The target is a polymerase nucleotidyl transferase domain-containing protein from Candidatus Uhrbacteria.

Target sequence: MTRALLEQVRNLQIPLGSYVLFGSAPMGVRGMREIKGVDIVVIPEVFEDFKKKPDWVFEIKPNGSECLRQGSLEMFHGWWPGEWDVAKLIAEADLLEGLPFVRLEEVKRWKQMRNSDKDKVDLQLIASYQGL

Starting nanobody sequence: QVQLVETGGGLVQAGGSLRLSCAASGNTFGIIMMGWYRQAPGKQRELVAAIFIGGLAAYADSVQGRFTISRDNAKNAVYLQMNSLTPEDTAVYFCNAGTGPRNPDSVADFYWGQGTQVTVSS

Predicted complex (target, then binder):
Amino acid sequence: MTRALLEQVRNLQIPLGSYVLFGSAPMGVRGMREIKGVDIVVIPEVFEDFKKKPDWVFEIKPNGSECLRQGSLEMFHGWWPGEWDVAKLIAEADLLEGLPFVRLEEVKRWKQMRNSDKDKVDLQLIASYQGL
Amino acid sequence: QVQLVETGGGLVQAGGSLRLSCAASGNTFGIIMMGWYRQAPGKQRELVAAIFIGGLAAYADSVQGRFTISRDNAKNAVYLQMNSLTPEDTAVYFCNAGTGPRNPDSVADFYWGQGTQVTVSS
Repeated sequence: MTRALLEQVRNLQIPLGSYVLFGSAPMGVRGMREIKGVDIVVIPEVFEDFKKKPDWVFEIKPNGSECLRQGSLEMFHGWWPGEWDVAKLIAEADLLEGLPFVRLEEVKRWKQMRNSDKDKVDLQLIASYQGL
Repeated sequence: QVQLVETGGGLVQAGGSLRLSCAASGNTFGIIMMGWYRQAPGKQRELVAAIFIGGLAAYADSVQGRFTISRDNAKNAVYLQMNSLTPEDTAVYFCNAGTGPRNPDSVADFYWGQGTQVTVSS
């Protein structure tokens, strides 16, 4: 599942420097748990290019976020909750397997702000992974 | 390739205990995490507990304080001690293992057991 999803992202051929993988993908690539989808955060230009593609469906999430979806891939030009500088997330990304991932410290901060039941388990997984 | 085999499932009365075991075999060198998921009929598979090679563990809120995950590194095995069971714990329990990338050019791999049924009667 995780490997196949990351290969789907690689096959999109989005230029490095214009996107970063957020959500749970930074955990999945490191073996903390399997993931069921990939959240792709992109610069506005990439979002508008993909919005024109017939196999990407434009949606507005319940929280008001603009999203493009293709199967298990979702694309955003921002992130929630909190304030997120997309350019900074991209610039500071960890490059793993030729793909850019949001740093674990930022994933942790995001999950602390959202603080769902699943986020609480994920925070335990991240802490355990980091060798505590 | 890693193979995972679960044992220890069965029928137990509410308030009772069970101990699940999972043995890993094959190319186990890269395993960094082993854990247990469960799936009740009509529900999505959910994480119950995980333990990392460093000995630290994570638990779902619903099982915290009742379940204990442990690891025997010499045997490449993990165990789930389940106490104070309720009918809501009834599910198929799956062993899971995650590997870290063996080198920077590879993605983590995940392996699943076939599952063992746990049924808690009232």

The structures and effects we discuss are computed by a structural model: they are plausible, but none has been measured.

We begin with V107I, in the binder's CDR3, numbering sequentially along each chain. Val107 rests against the target's Leu6 and Glu97, and its backbone hydrogen-bonds to Arg3 and Glu97. After V107I, the binder is predicted to hold on to the target far more tightly than the starting design does. Isoleucine keeps those contacts and also packs against Arg3 and Val29, while framework Tyr37 gains a hydrogen bond to the target's Glu34 backbone. The extra carbon probably fills a partly hydrophobic hollow. This becomes the running best.

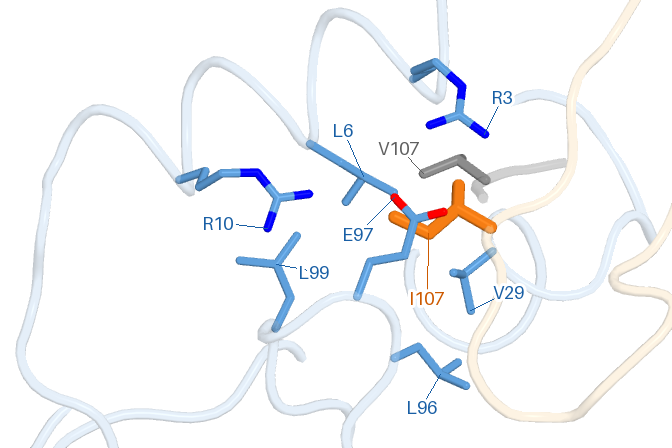
V107I beside the target's Arg3, Leu6, Val29 and Glu97, with the old side chain gray, the new one orange and target residues blue. These views use one predicted model apiece and draw its polar contacts as dashes; only those that persist from model to model count as bonds in the text.

Next comes L56H+I107N. Leu56, in CDR2, touches the target's Ser128, and Ile107 occupies the hollow we just saw. Against the target, this variant is predicted to perform far worse than the running best. The model finds no reliable placement for the binder. A polar amide among hydrophobic neighbors is a plausible culprit, but we cannot separate the edits.

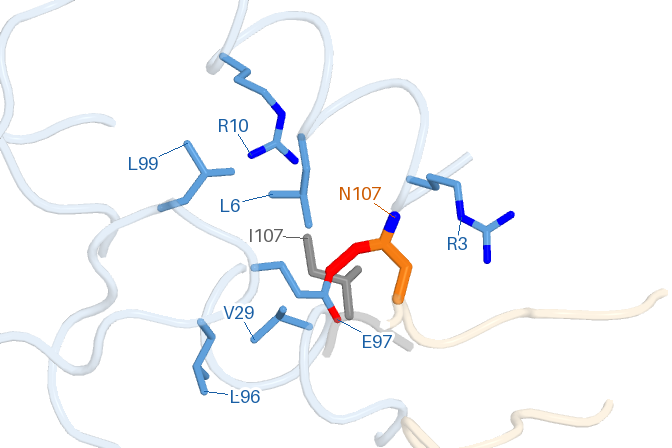
I107N with the target's Arg3, Leu6, Val29 and Glu97.

Now take L56K alone, again replacing the leucine beside the target's Ser128. Versus the running best, this variant is probably the stronger binder. Lysine touches the same serine, so the contacts do not explain the gain, though a charged tip may suit a spot open to water. We carry L56K forward.

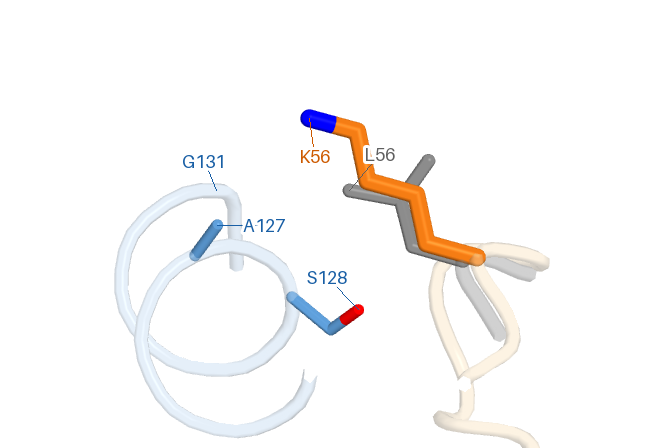
L56K near the target's Ala127, Ser128 and Gly131.

The next round is Y59L+A108T. In CDR2, the Tyr59 backbone hydrogen-bonds to the target's Gln124. In CDR3, Ala108 lies against the target's Arg30 and bonds backbone to backbone with Val29. Predicted affinity after these edits stands far below that of the running best. Leu59 keeps its bond, and Thr108 hydrogen-bonds to Val29 and Glu97 but leaves Arg30. Elsewhere, the binder's Ile32, Tyr37 and Arg45 lose contacts, suggesting a shifted fit that either edit could cause.

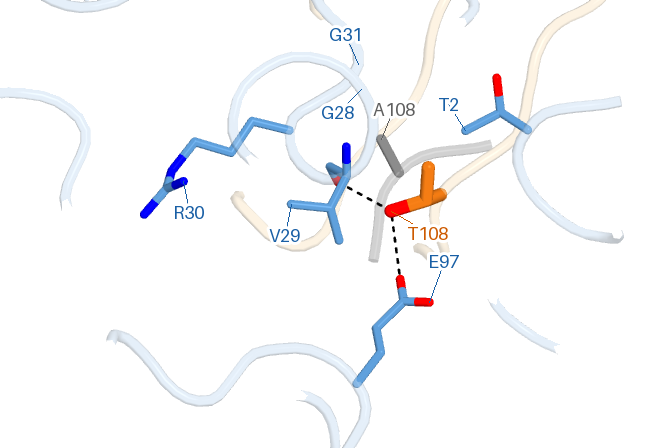
A108T among the target's Val29, Arg30, Gly31 and Glu97.

We turn to G98N, where a CDR3 glycine only grazes the target's Gly31. For the complex, this is a predicted affinity-reducing change. Asn98 packs against Gly31 and hydrogen-bonds to its backbone, and framework Gln44 reaches the target's Lys36. But the binder's Ile32, Phe52 and Ile107 lose contact with Gly31, Met32 and Leu96, respectively. The added side chain seems to cost more in packing than it earns.

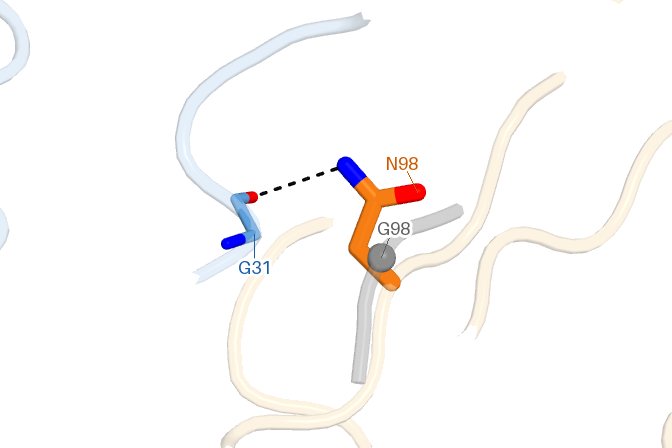
G98N next to the target's Gly31.

Now consider I32R+T99S. Ile32, in CDR1, nestles against the target's Gly31, Tyr129 and Leu132, while Thr99, in CDR3, brushes Arg30 and Gly31. After these edits, the binder is expected to hold the target more loosely than the running best does. Arg32 merely skims Leu132, Ser99 skims Gly31, and the binder's Ile107 loses Leu96. Lost hydrophobic packing is a likely reason, although neither edit is tested alone.

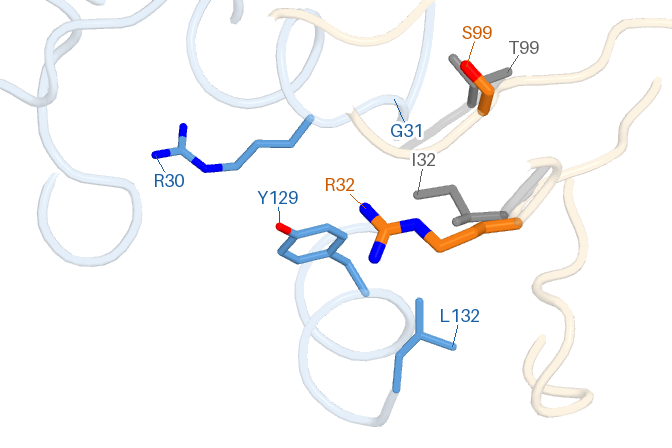
I32R+T99S with the target's Arg30, Gly31, Tyr129 and Leu132.

I32W replaces that same isoleucine, between the target's Gly31, Tyr129 and Leu132, with tryptophan. This variant is predicted to perform far worse than the running best. No trustworthy complex emerges, perhaps because the rigid indole is too bulky for the space.

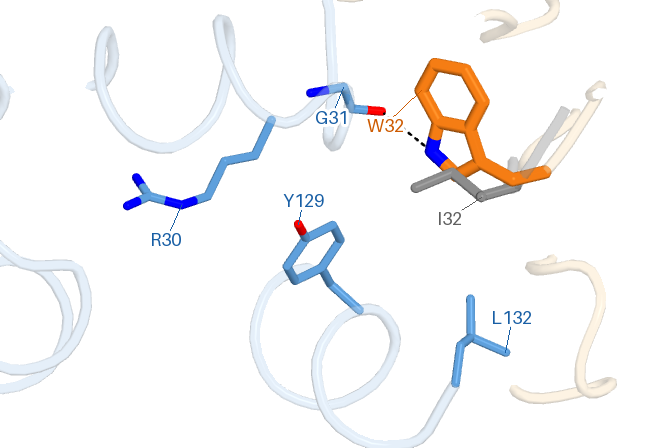
I32W beside the target's Gly31, Tyr129 and Leu132.

The next pair is G98N+I107V. Gly98 lightly touches the target's Gly31, and Ile107, in the running best, packs against Arg3, Leu6, Val29, Leu96, Glu97 and Phe101. Versus that design, this variant is probably a much weaker binder. Asn98 bonds to Gly31 as before, Val107 falls short of Leu96 and Phe101, and the binder's Ile32, Tyr37 and Phe52 lose contacts. The drop exceeds that from G98N alone, again suggesting that isoleucine's extra carbon matters.

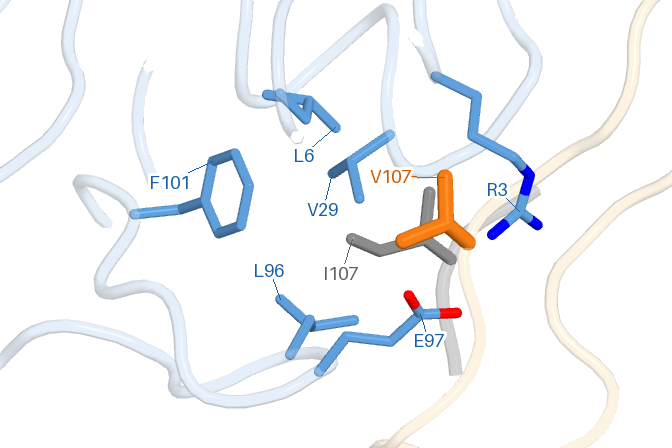
I107V with the target's Arg3, Leu6, Val29, Leu96, Glu97 and Phe101.

With A58I we edit a CDR2 alanine lying against Gln124 and Leu125 on a target helix. Computed affinity stands below that of the running best. Isoleucine touches the same residues, but the binder's Tyr59 loses its hydrogen bond to Gln124, and Tyr37 its bond to Glu34. The extra bulk probably nudges the surfaces apart.

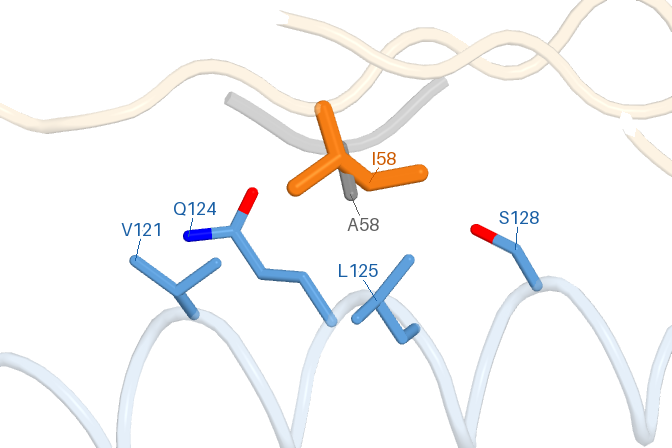
A58I facing the target's Val121, Gln124, Leu125 and Ser128.

A108Q takes us back to the alanine that touches the target's Arg30 and bonds to the Val29 backbone. The model predicts a strongly affinity-reducing change. Gln108 gives up both contacts and lies against Gly31 instead. The binder also loses hydrogen bonds from Asp105 to Glu97, Ile107 to Arg3, and Tyr37 to Glu34. A longer side chain apparently unseats CDR3.

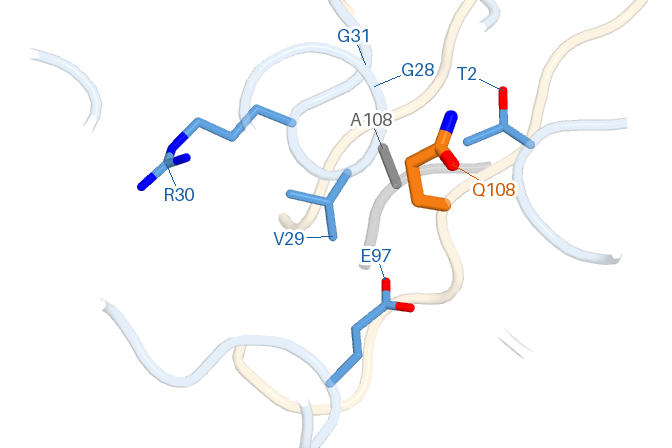
A108Q near the target's Val29, Arg30, Gly31 and Glu97.

I107L swaps the isoleucine in the target's hollow around Leu6, Val29, Leu96 and Phe101 for its isomer. After this edit, the binder is predicted to hold on far more loosely than the running best does. Leucine keeps all the same partners, and only the binder's Tyr37 loses its bond to Glu34, so the contacts hardly explain so large a drop. Branching next to the backbone, which valine and isoleucine share, may help shape the loop.

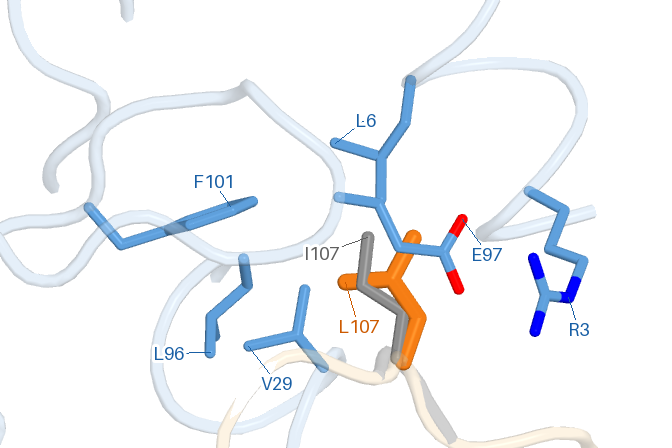
I107L among the target's Leu6, Val29, Leu96, Glu97 and Phe101.

Next is G54N+D105G. Gly54, in CDR2, just reaches the target's Leu132, and Asp105, in CDR3, bonds backbone to backbone with Glu97. This variant is predicted to perform better than the running best. Asn54 packs against Leu132 and hydrogen-bonds to the backbones of Ser128 and Gly131, at the end of a target helix. Gly105 keeps the backbone bond while removing a negative charge near Glu97. Either edit could be responsible, and we carry both forward.

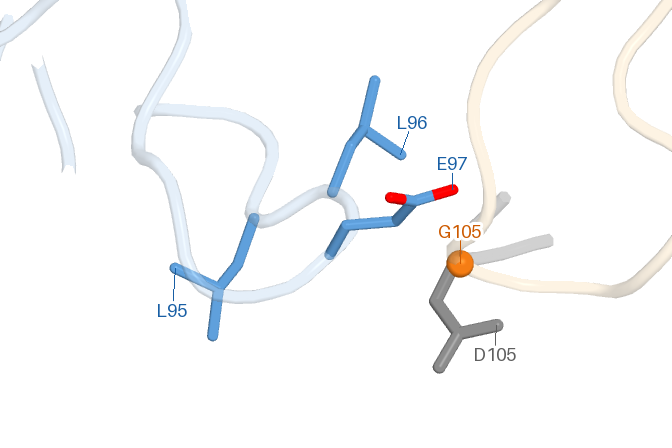
D105G alongside the target's Leu95, Leu96 and Glu97.

Now we try I32Y, where isoleucine still contacts the target's Gly31, Tyr129 and Leu132. Versus the new running best, this variant is probably a far weaker binder. Tyrosine only brushes Leu132, and the binder's Ile53 loses its contact with that leucine. As with tryptophan, a large ring seems not to fit.

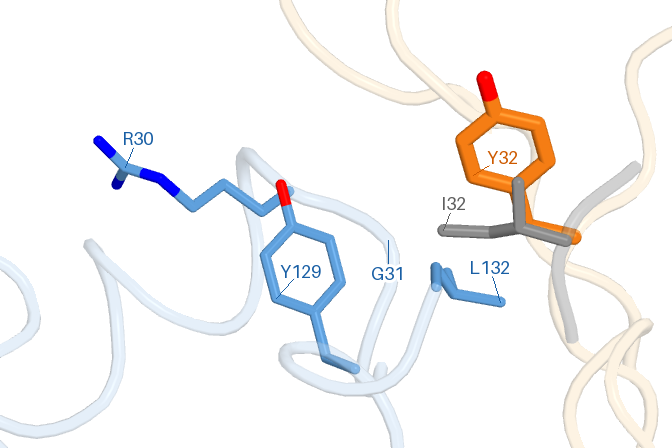
I32Y with the target's Gly31, Tyr129 and Leu132.

I32V shortens that side chain, next to the target's Gly31, Tyr129 and Leu132, by one carbon. Predicted affinity falls below that of the running best. Valine makes only glancing contact with Arg30 and Leu132. It is presumably too short, so hydrophobic character alone is not enough here.

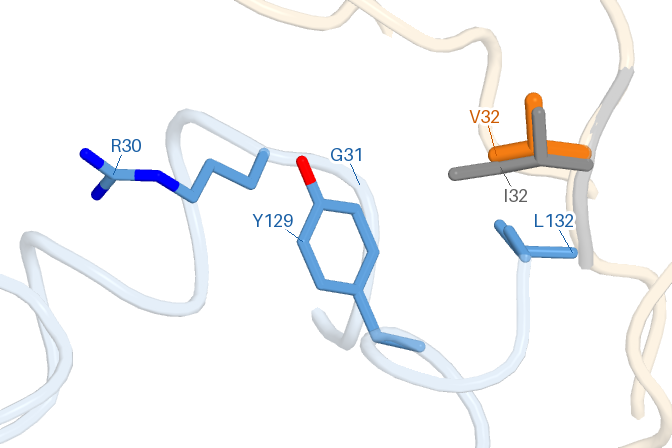
I32V beside the target's Arg30, Gly31, Tyr129 and Leu132.

A108L puts leucine in place of the alanine beside the target's Val29 and Arg30. This is expected to be an affinity-reducing change. Leu108 packs against Val29 but loses the backbone bond and the Arg30 contact. The binder's Gly105 and Ile107 lose their bonds to Glu97 and Arg3, respectively, and Ile32 loses Leu132. Polar or not, larger residues seem to disturb this loop.

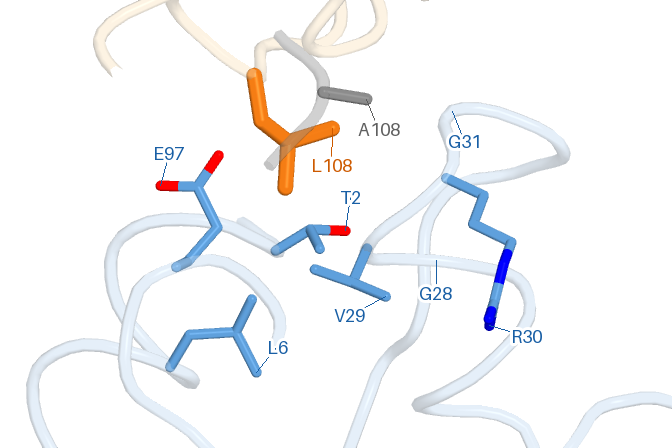
A108L near the target's Val29, Arg30 and Glu97.

Then we have F52N+I107F. Phe52, in CDR2, spreads across the target's Met32, Leu125, Ser128, Tyr129 and Leu132, while Ile107 packs against Arg3, Val29, Leu96 and Glu97. After these edits, the binder is predicted to hold on much more loosely than the running best does. Asn52 hydrogen-bonds to Ser128 but keeps only Leu132 of the hydrophobic patch. Phe107 moves from Val29 and Leu96 toward Leu6, Glu7, Arg10 and Leu99, losing its backbone bond to Glu97. Contacts elsewhere are both gained and lost, and either edit could plausibly spoil the fit.

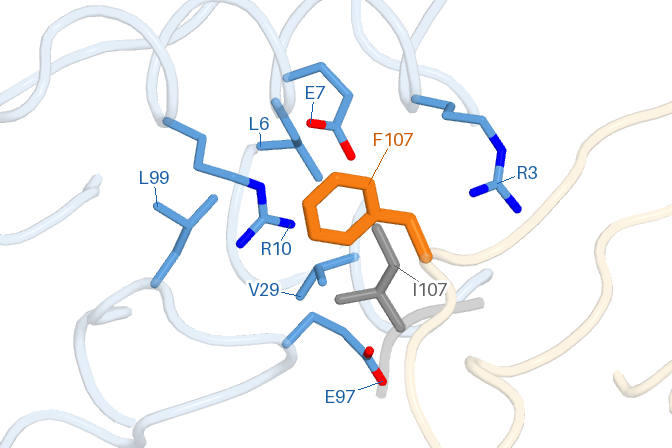
I107F with the target's Arg3, Leu6, Glu7, Arg10, Glu97 and Leu99.

The overall best design is therefore G54N+L56K+D105G+V107I. It has a confidently modelled interface and is predicted to bind far better than the starting nanobody.

Its sequence is: QVQLVETGGGLVQAGGSLRLSCAASGNTFGIIMMGWYRQAPGKQRELVAAIFINGKAAYADSVQGRFTISRDNAKNAVYLQMNSLTPEDTAVYFCNAGTGPRNPGSIADFYWGQGTQVTVSS

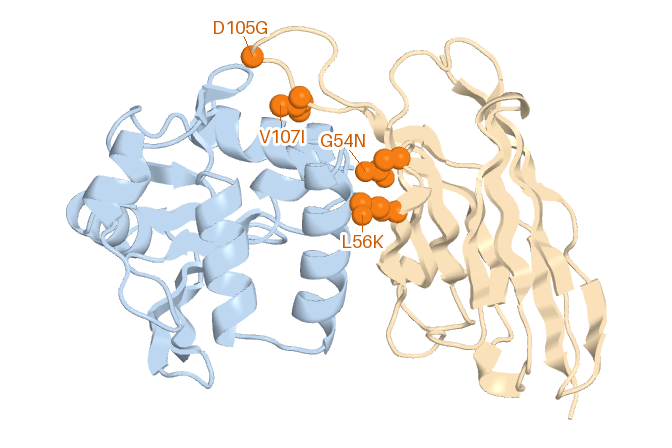
The whole final complex, with the target pale blue, the binder pale orange and side chains that differ from the start as orange spheres.

So what does this target want? The predictions favor closely fitted hydrophobic side chains: isoleucine at binder position 107, against the target's Val29 and Leu96, and isoleucine at 32, against Gly31, Tyr129 and Leu132. Phe52 covers the neighboring patch, though it is never edited alone. They favor small residues where the surfaces come close, namely Ala58, Gly98 and Ala108. Lysine is preferred to leucine at 56, and Asn54 and Gly105 are favored as a pair.

The modelled interface also relies on CDR3 backbone bonds to the target's Arg3, Val29 and Glu97. The binder's Asp109 forms a salt bridge with Arg3, Phe110 packs around Gly28 and Gly31, and Trp112 hydrogen-bonds to Glu34, although no round tests these three.

The predictions argue against aromatic or shorter residues at 32, leucine or valine at 107, extra bulk at 58, 98 or 108, and new hydrogen bonds that come at the expense of existing packing.